# Binder design against the heme ABC exporter ATP-binding protein CcmA from Chloroflexota

Target sequence: MTPIIEAINITKVYDLRPVLRGVNLSLDQGERVILFGPNGAGKTTLLRIIATLIQPTMGELRLAGYPAKDYALTARGLIGVVMHSPLLYGDLTALENLRFYSRMYNLDRATREERMAEVLAAVGLKRRADDLVETFSRGMKQRLAIARAILHDPPIMLLDEPYTGLDQDAAATLDRVLTDVALEGRSILMITHNIPRGLAHADRLVILSKGRIVHDAAAKGMTPLAFSELYAEKTDMVSTR

Starting minibinder: LLEHLRTLEFIAQNVSPETLEEIQKVYAKKIKAVWKKEEENGPGKENDDDFAKLAESLVADGQQIAYEAALAAQ

Computed backbone of the complex, before any changes:
Amino acid sequence: MTPIIEAINITKVYDLRPVLRGVNLSLDQGERVILFGPNGAGKTTLLRIIATLIQPTMGELRLAGYPAKDYALTARGLIGVVMHSPLLYGDLTALENLRFYSRMYNLDRATREERMAEVLAAVGLKRRADDLVETFSRGMKQRLAIARAILHDPPIMLLDEPYTGLDQDAAATLDRVLTDVALEGRSILMITHNIPRGLAHADRLVILSKGRIVHDAAAKGMTPLAFSELYAEKTDMVSTR
Amino acid sequence: LLEHLRTLEFIAQNVSPETLEEIQKVYAKKIKAVWKKEEENGPGKENDDDFAKLAESLVADGQQIAYEAALAAQ
Repeated sequence: MTPIIEAINITKVYDLRPVLRGVNLSLDQGERVILFGPNGAGKTTLLRIIATLIQPTMGELRLAGYPAKDYALTARGLIGVVMHSPLLYGDLTALENLRFYSRMYNLDRATREERMAEVLAAVGLKRRADDLVETFSRGMKQRLAIARAILHDPPIMLLDEPYTGLDQDAAATLDRVLTDVALEGRSILMITHNIPRGLAHADRLVILSKGRIVHDAAAKGMTPLAFSELYAEKTDMVSTR
Repeated sequence: LLEHLRTLEFIAQNVSPETLEEIQKVYAKKIKAVWKKEEENGPGKENDDDFAKLAESLVADGQQIAYEAALAAQ
């Protein structure tokens, strides 16, 4: 069985500063992997490489069995991305944002209109479809970014800190949308610092530290407390006394 | 779509949040202008060439803006 994501000895160096130091990571179809690690460990860089947003310095990325280097357009059709920053157009309405991106995905005109309405309803923004995105809370912007990411129904979802900046109620709302809409039936790589929410979604837990994977194991049976202790040990975060 | 998001993310890394917002306001106007032209041509008359030119111009403008921001940060 070919992994849907296969990162093989992925190295990334910026001006002689190594950020990733030979990362090996694979995801099976339908698998949910949560990636943890300290700031500066290389998490976002790894996600961007898998999203085909940047090239690795060395190593190979394969998506659905295809070398991403040689099949970039095909690879990009397999991927939905939710960035830390939503990167939405504030002077466009929610519907106008989705219309722009559905054109970028070459969705057929009839399918496009139905799909836009479907994804807006799914993320709880149907009643706000004609409102300017600049009036949206951060939580609403993140839900709209999810709607954008699933327009083309990708088998892979990559999420970079989707809960960051949200209060408890907004994070719970986003979590229900992720659970019910974005994650179901898909292969997931998610970066988060939110241990309880990350664990709730995880099949596997991965810790990246100083450009290297230092933990990769099943999430089953892991509690937030136990993981916090494991995380501190694996990242050399000395917990005094 | 990923090429466009890549461009926006690259700009966001090289300019202030306020400058990114201004850039996005310009692009929102350009997007609406393309749609207004399509509407004037009649129902169902989308012009994929005009849309492709918009996407190309957004990438080109973003690259120039990021280059200038990187020089200013020297």

All structures and binding outcomes here are computed, and none has been tested experimentally.

## Helices 1 and 2 and the contacts around Arg76 and Tyr89

The first variant is Glu3Asp + Tyr27Gln. In the starting binder, Glu3 in helix 1 forms a salt bridge with target Arg76, and Tyr27 in helix 2 rests against target Tyr89. The pair is predicted to improve binding and becomes the baseline. Asp3 keeps the bridge, while Gln27 adds a hydrogen bond to Tyr89, which may explain the gain.

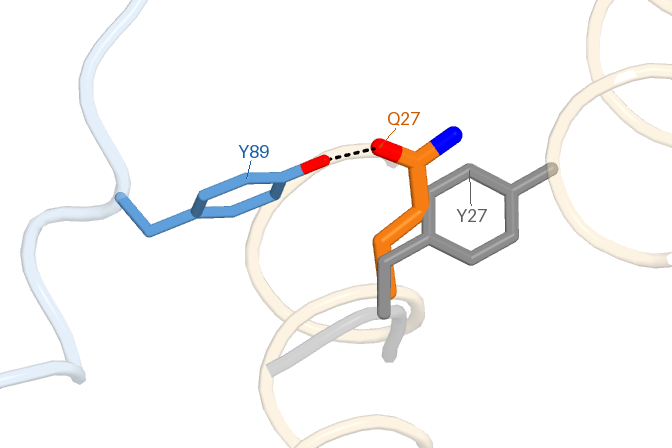
Tyr27Gln beside target Tyr89, with the old side chain gray, the new one orange and the target blue. Throughout, dashed lines are the polar contacts of just the one model drawn; the text counts only contacts that most of the models share.

Lys32Met + Asp48Arg replaces a helix 2 lysine that touches target Leu92 and hydrogen-bonds to the Asp91 backbone, and a helix 3 aspartate paired with target Arg103 and Arg109. Predicted binding is essentially unchanged, so the baseline stands. Met32 lies against Leu92 and Glu96, and the binder's Arg48 finds no lasting partner. Binder Glu46 gains contacts with the target's arginines, perhaps compensating.

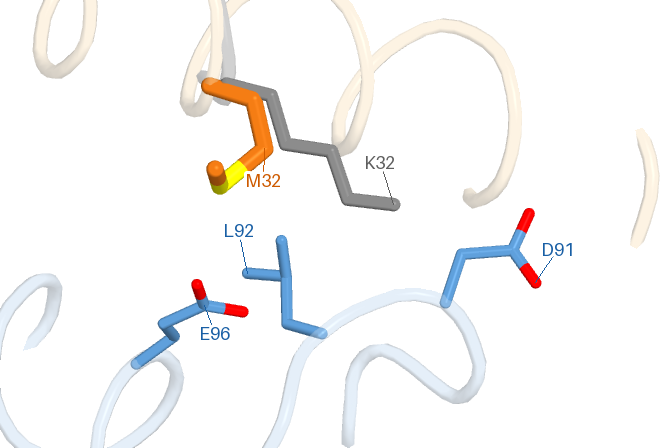
Lys32Met near target Asp91, Leu92 and Glu96.

Next comes Leu1Ile + Gln24Trp. Leu1 contacts target Met104 and Tyr105, while Gln24 touches Tyr89 and hydrogen-bonds to the Leu88 backbone. This variant is a poorer predicted binder and is dropped. Ile1 keeps the same neighbors. Trp24 spreads over Leu87, Leu88 and Tyr89 but loses the hydrogen bond, which added bulk may not repay.

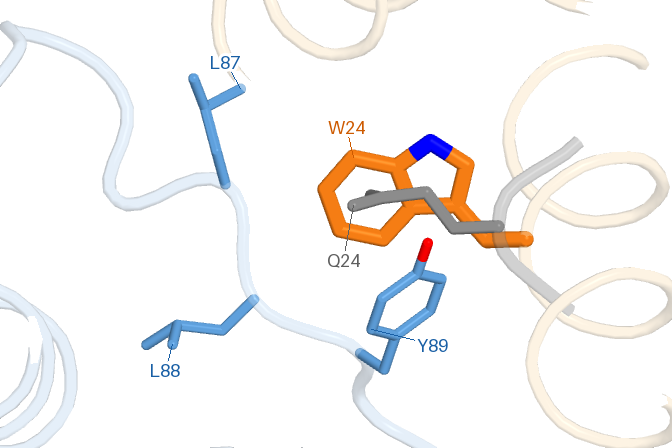
Gln24Trp against target Leu87, Leu88 and Tyr89.

## The Leu53 patch and the Phe100 face

In Arg6Phe + Lys45Val, the helix 1 arginine touches target Leu53 and hydrogen-bonds to its backbone, but sits close to the like-charged Arg76. Lys45, in a loop, has no stable contact. Predicted binding is improved, and both edits are carried forward. In an adjusted pose, Phe6 meets target Leu47, Arg48, Leu53 and Met83, while Val45 only grazes Arg109. Covering nonpolar surface and shedding positive charge near arginines probably both help.

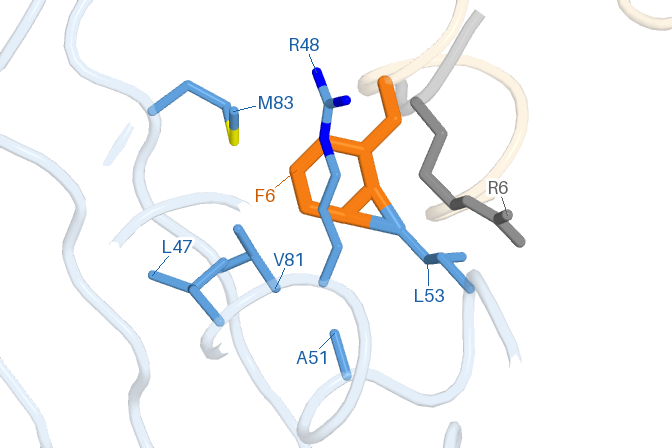
Arg6Phe, with the old binder overlaid on the new pose, among target Leu47, Arg48, Ala51, Leu53, Val81 and Met83.

Val34Phe + Trp35Phe alters adjacent helix 2 residues. Val34 makes no persistent contact, and Trp35 lies against target Glu96, Arg99 and Phe100. Predicted binding is greatly improved, making this the new baseline. Phe35 retains Arg99 and Phe100, Phe34 brushes Arg103, and binder Leu2 and Leu5 gain contacts around target Met104 and Tyr105. The smaller ring at 35 may let the whole binder seat better, although neither edit is tested alone.

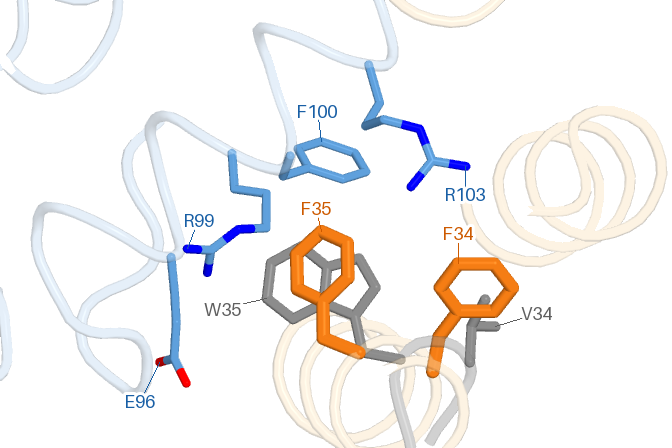
Val34Phe and Trp35Phe near target Glu96, Arg99, Phe100 and Arg103.

## The Tyr89–Leu92 loop and the arginine cluster

Glu9Val + Ala28Glu changes a helix 1 glutamate that touches target Leu87 and pairs with Arg148, and a helix 2 alanine nestled against Tyr89 and Leu92. The combination is predicted to be neutral and is not adopted. Val9 gives up the salt bridge and contacts Leu53 and Leu87. Glu28 stays on Tyr89 and hydrogen-bonds to the Gly90 and Asp91 backbone, but repulsion from the Asp91 side chain may offset this.

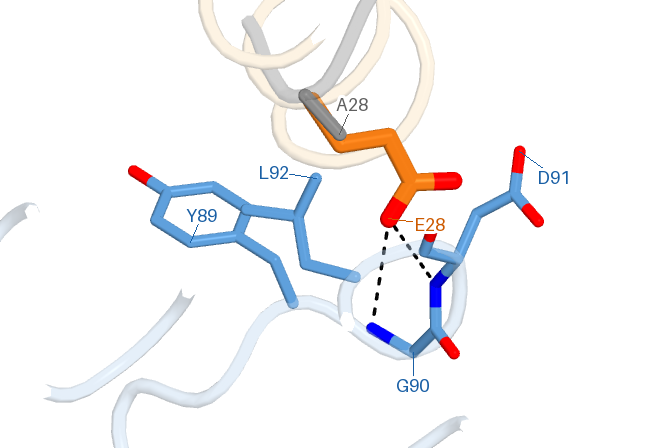
Ala28Glu beside target Tyr89, Gly90, Asp91 and Leu92.

Ala28Lys + Glu38Lys edits the same alanine and a helix 2 glutamate bridged to target Arg103. It is predicted to impair binding, and the baseline stays. Lys28 pairs with Asp91 in place of binder Lys25 and leaves Tyr89 and Leu92. Lys38 faces Arg103 and Arg112, turning attraction into likely repulsion. Either edit could account for the loss.

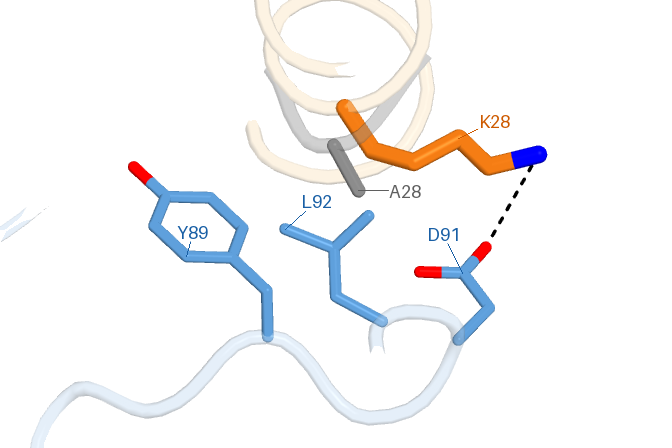
Ala28Lys near target Tyr89, Asp91 and Leu92.

Phe10Leu + Glu46Asp shrinks two residues: Phe10 in helix 1 touches target Ile54, and the loop residue Glu46 forms salt bridges with target Arg103, Arg109 and Arg112. Predicted binding is about the same, and neither edit is kept. Leu10 only skims Leu53 and Ile54. Asp46 loses Arg109 but holds the other arginines, which apparently suffices.

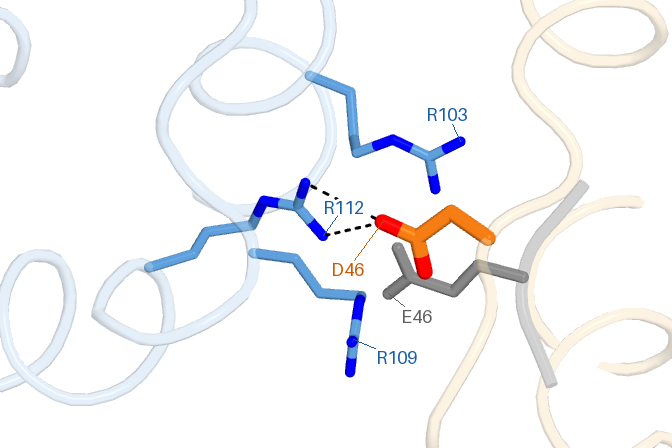
Glu46Asp with target Arg103, Arg109 and Arg112.

With Ala28Pro + Val45Glu, the alanine on target Tyr89 and Leu92 changes alongside a loop valine that now has no firm contact. The effect is predicted to be neutral, leaving the baseline in place. Pro28 preserves both contacts and adds Asp91, while Glu45 finds no partner. Binder Lys25 loses its bridge to Asp91, suggesting that this bridge is dispensable.

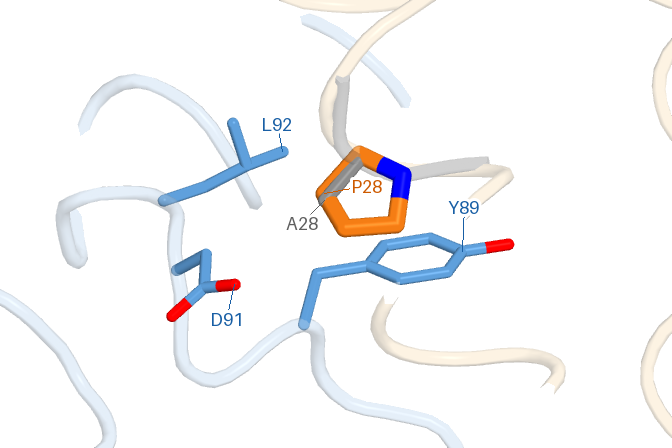
Ala28Pro against target Tyr89, Asp91 and Leu92.

Ala28Gln + Glu46Asp revisits the alanine beside target Tyr89 and Leu92 and the glutamate in the arginine cluster. This is neither a better nor a poorer predicted binder, and it is set aside. Gln28 keeps the alanine's contacts and hydrogen-bonds to the Gly90 and Asp91 backbone, while Asp46 bridges only to Arg112. Gains and losses may cancel, or both may be small.

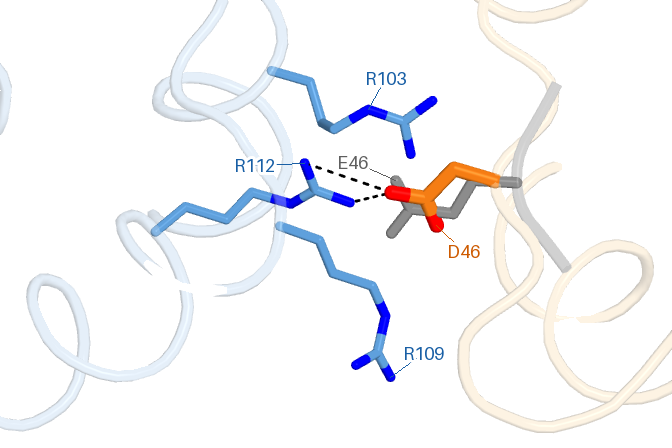
Glu46Asp beside target Arg103, Arg109 and Arg112.

## Around Met104, Met83 and Leu87

At the binder's N-terminus, Leu1Glu + Leu2Ile replaces leucines touching target Met104 and target Arg76 and Tyr105, respectively. Predicted binding is unchanged, as is the baseline. Both new residues keep those contacts and form backbone hydrogen bonds with Met104, and Ile2 also reaches Leu73. A probably flexible chain end may profit little from such additions.

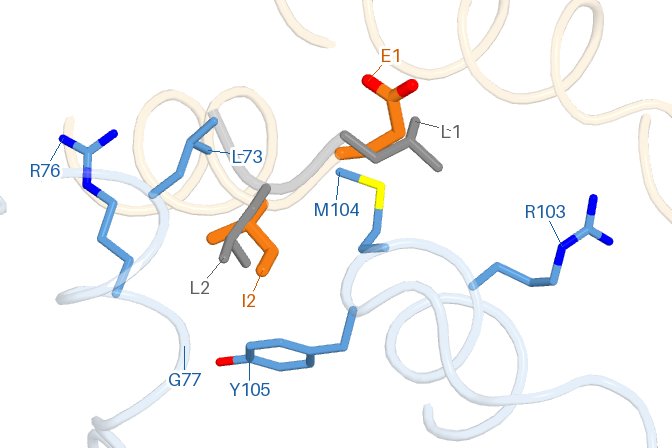
Leu1Glu and Leu2Ile near target Leu73, Arg76, Gly77, Arg103, Met104 and Tyr105.

Gln13Val + Glu46Asp shortens the arginine-bound glutamate together with a helix 1 glutamine that touches target Met83 and hydrogen-bonds to the Ser85 backbone. The edits are predicted to be neutral and are not retained. Val13 makes only glancing contact with target Arg48, Leu53 and Met83, and Asp46 pairs with Arg103 and Arg112. The Ser85 hydrogen bond seems to matter little.

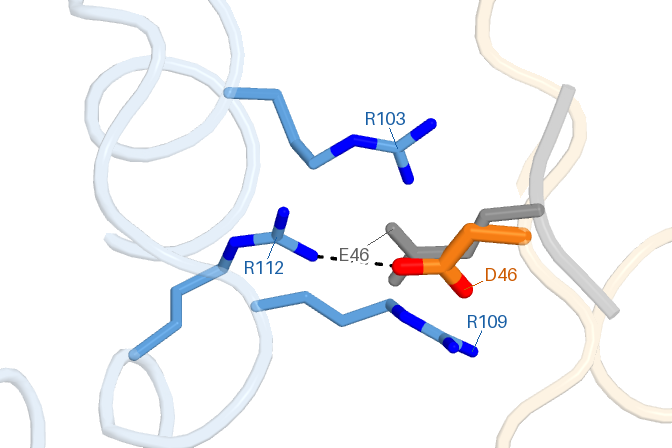
Glu46Asp among target Arg103, Arg109 and Arg112.

Gln27Tyr + Ala55Phe restores the original tyrosine where glutamine hydrogen-bonds to target Tyr89, and enlarges a helix 3 alanine touching target Met104. The pair is predicted to be deleterious and is discarded. Tyr27 touches Tyr89 without the hydrogen bond, and Phe55 gains no new partner. This fits a preference for Gln27, but Phe55 may also crowd the interface, since several helix 1 contacts disappear.

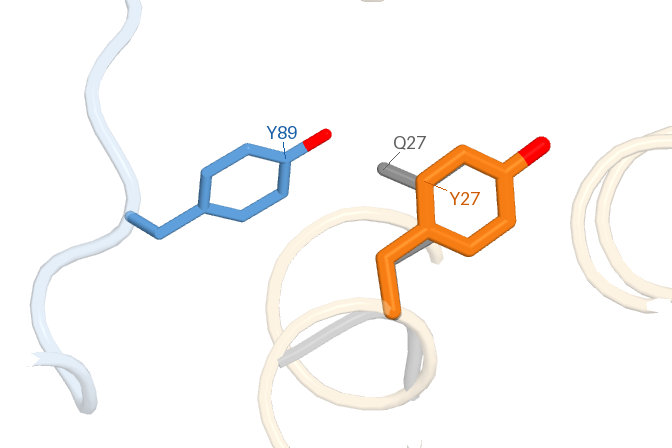
Gln27Tyr beside target Tyr89.

Ala12Phe + Ala28Lys enlarges the helix 1 alanine on target Leu87 and the helix 2 alanine on Tyr89 and Leu92. Predicted binding is reduced, so the baseline holds. Phe12 spans Leu87 and Tyr89, while Lys28 again trades its nonpolar contacts for Asp91. Among the replacements at 28, only lysine abandons Tyr89, making it a likely contributor, though the accompanying edits may share the cost.

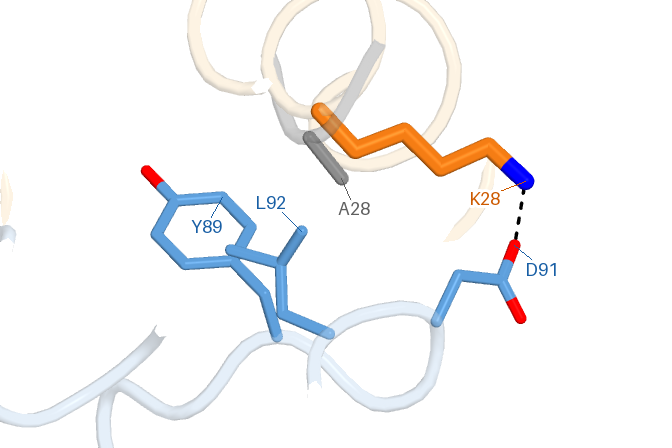
Ala28Lys with target Tyr89, Asp91 and Leu92.

Leu8Asn + Glu46Asp makes a helix 1 leucine on target Phe100 polar and shortens the glutamate in the arginine cluster. Predicted binding shows no clear change, and the baseline remains. Asn8 leaves Phe100 and lightly touches Leu87, while Asp46 keeps the glutamate's salt bridges. Binder Ile31, Phe35, Phe51 and Leu58 may cover Phe100 well enough without Leu8.

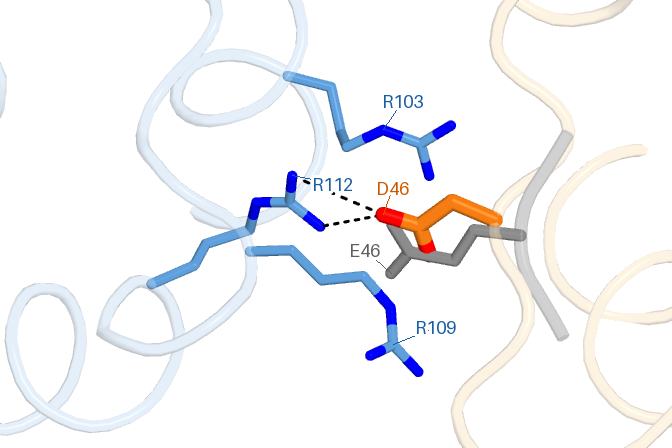
Glu46Asp facing target Arg103, Arg109 and Arg112.

## The resulting interface

The best design carries Glu3Asp + Arg6Phe + Tyr27Gln + Val34Phe + Trp35Phe + Lys45Val. It is a far better predicted binder than the start, with a confidently modelled interface.

Final sequence: LLDHLFTLEFIAQNVSPETLEEIQKVQAKKIKAFFKKEEENGPGVENDDDFAKLAESLVADGQQIAYEAALAAQ

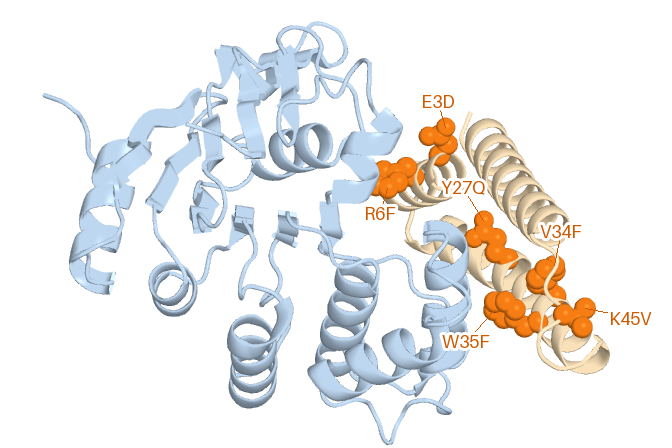
The final complex, with the target pale blue, the binder pale orange and the side chains that differ from the start as orange spheres.

The predictions favor a nonpolar core over target Phe100, Met104 and Tyr105, supplied by binder Leu2, Leu5, Ile31, Phe35, Phe51 and Leu58. The largest gain comes with phenylalanines at 34 and 35, although only Phe35 ends up in steady contact. Another phenylalanine suits position 6, where it finally rests against target Leu53, Arg76 and Ile79.

Along the target's Leu87–Leu92 loop, the models favor glutamines at 24 and 27 for hydrogen bonding, and a residue at 28 that stays against Tyr89, for which alanine is enough. Acidic residues complement the target's arginines: Asp3 at Arg76, Glu38 at Arg103, and either glutamate or aspartate at 46. Positions 1, 2, 8, 9, 10, 13, 32 and 48 appear to tolerate some substitution.

The predictions argue against positive charge at 6 or 38, lysine at 28, and large aromatics at 12, 24, 27 or 55. Each of these cautions rests on paired edits, so the individual effects remain inferences.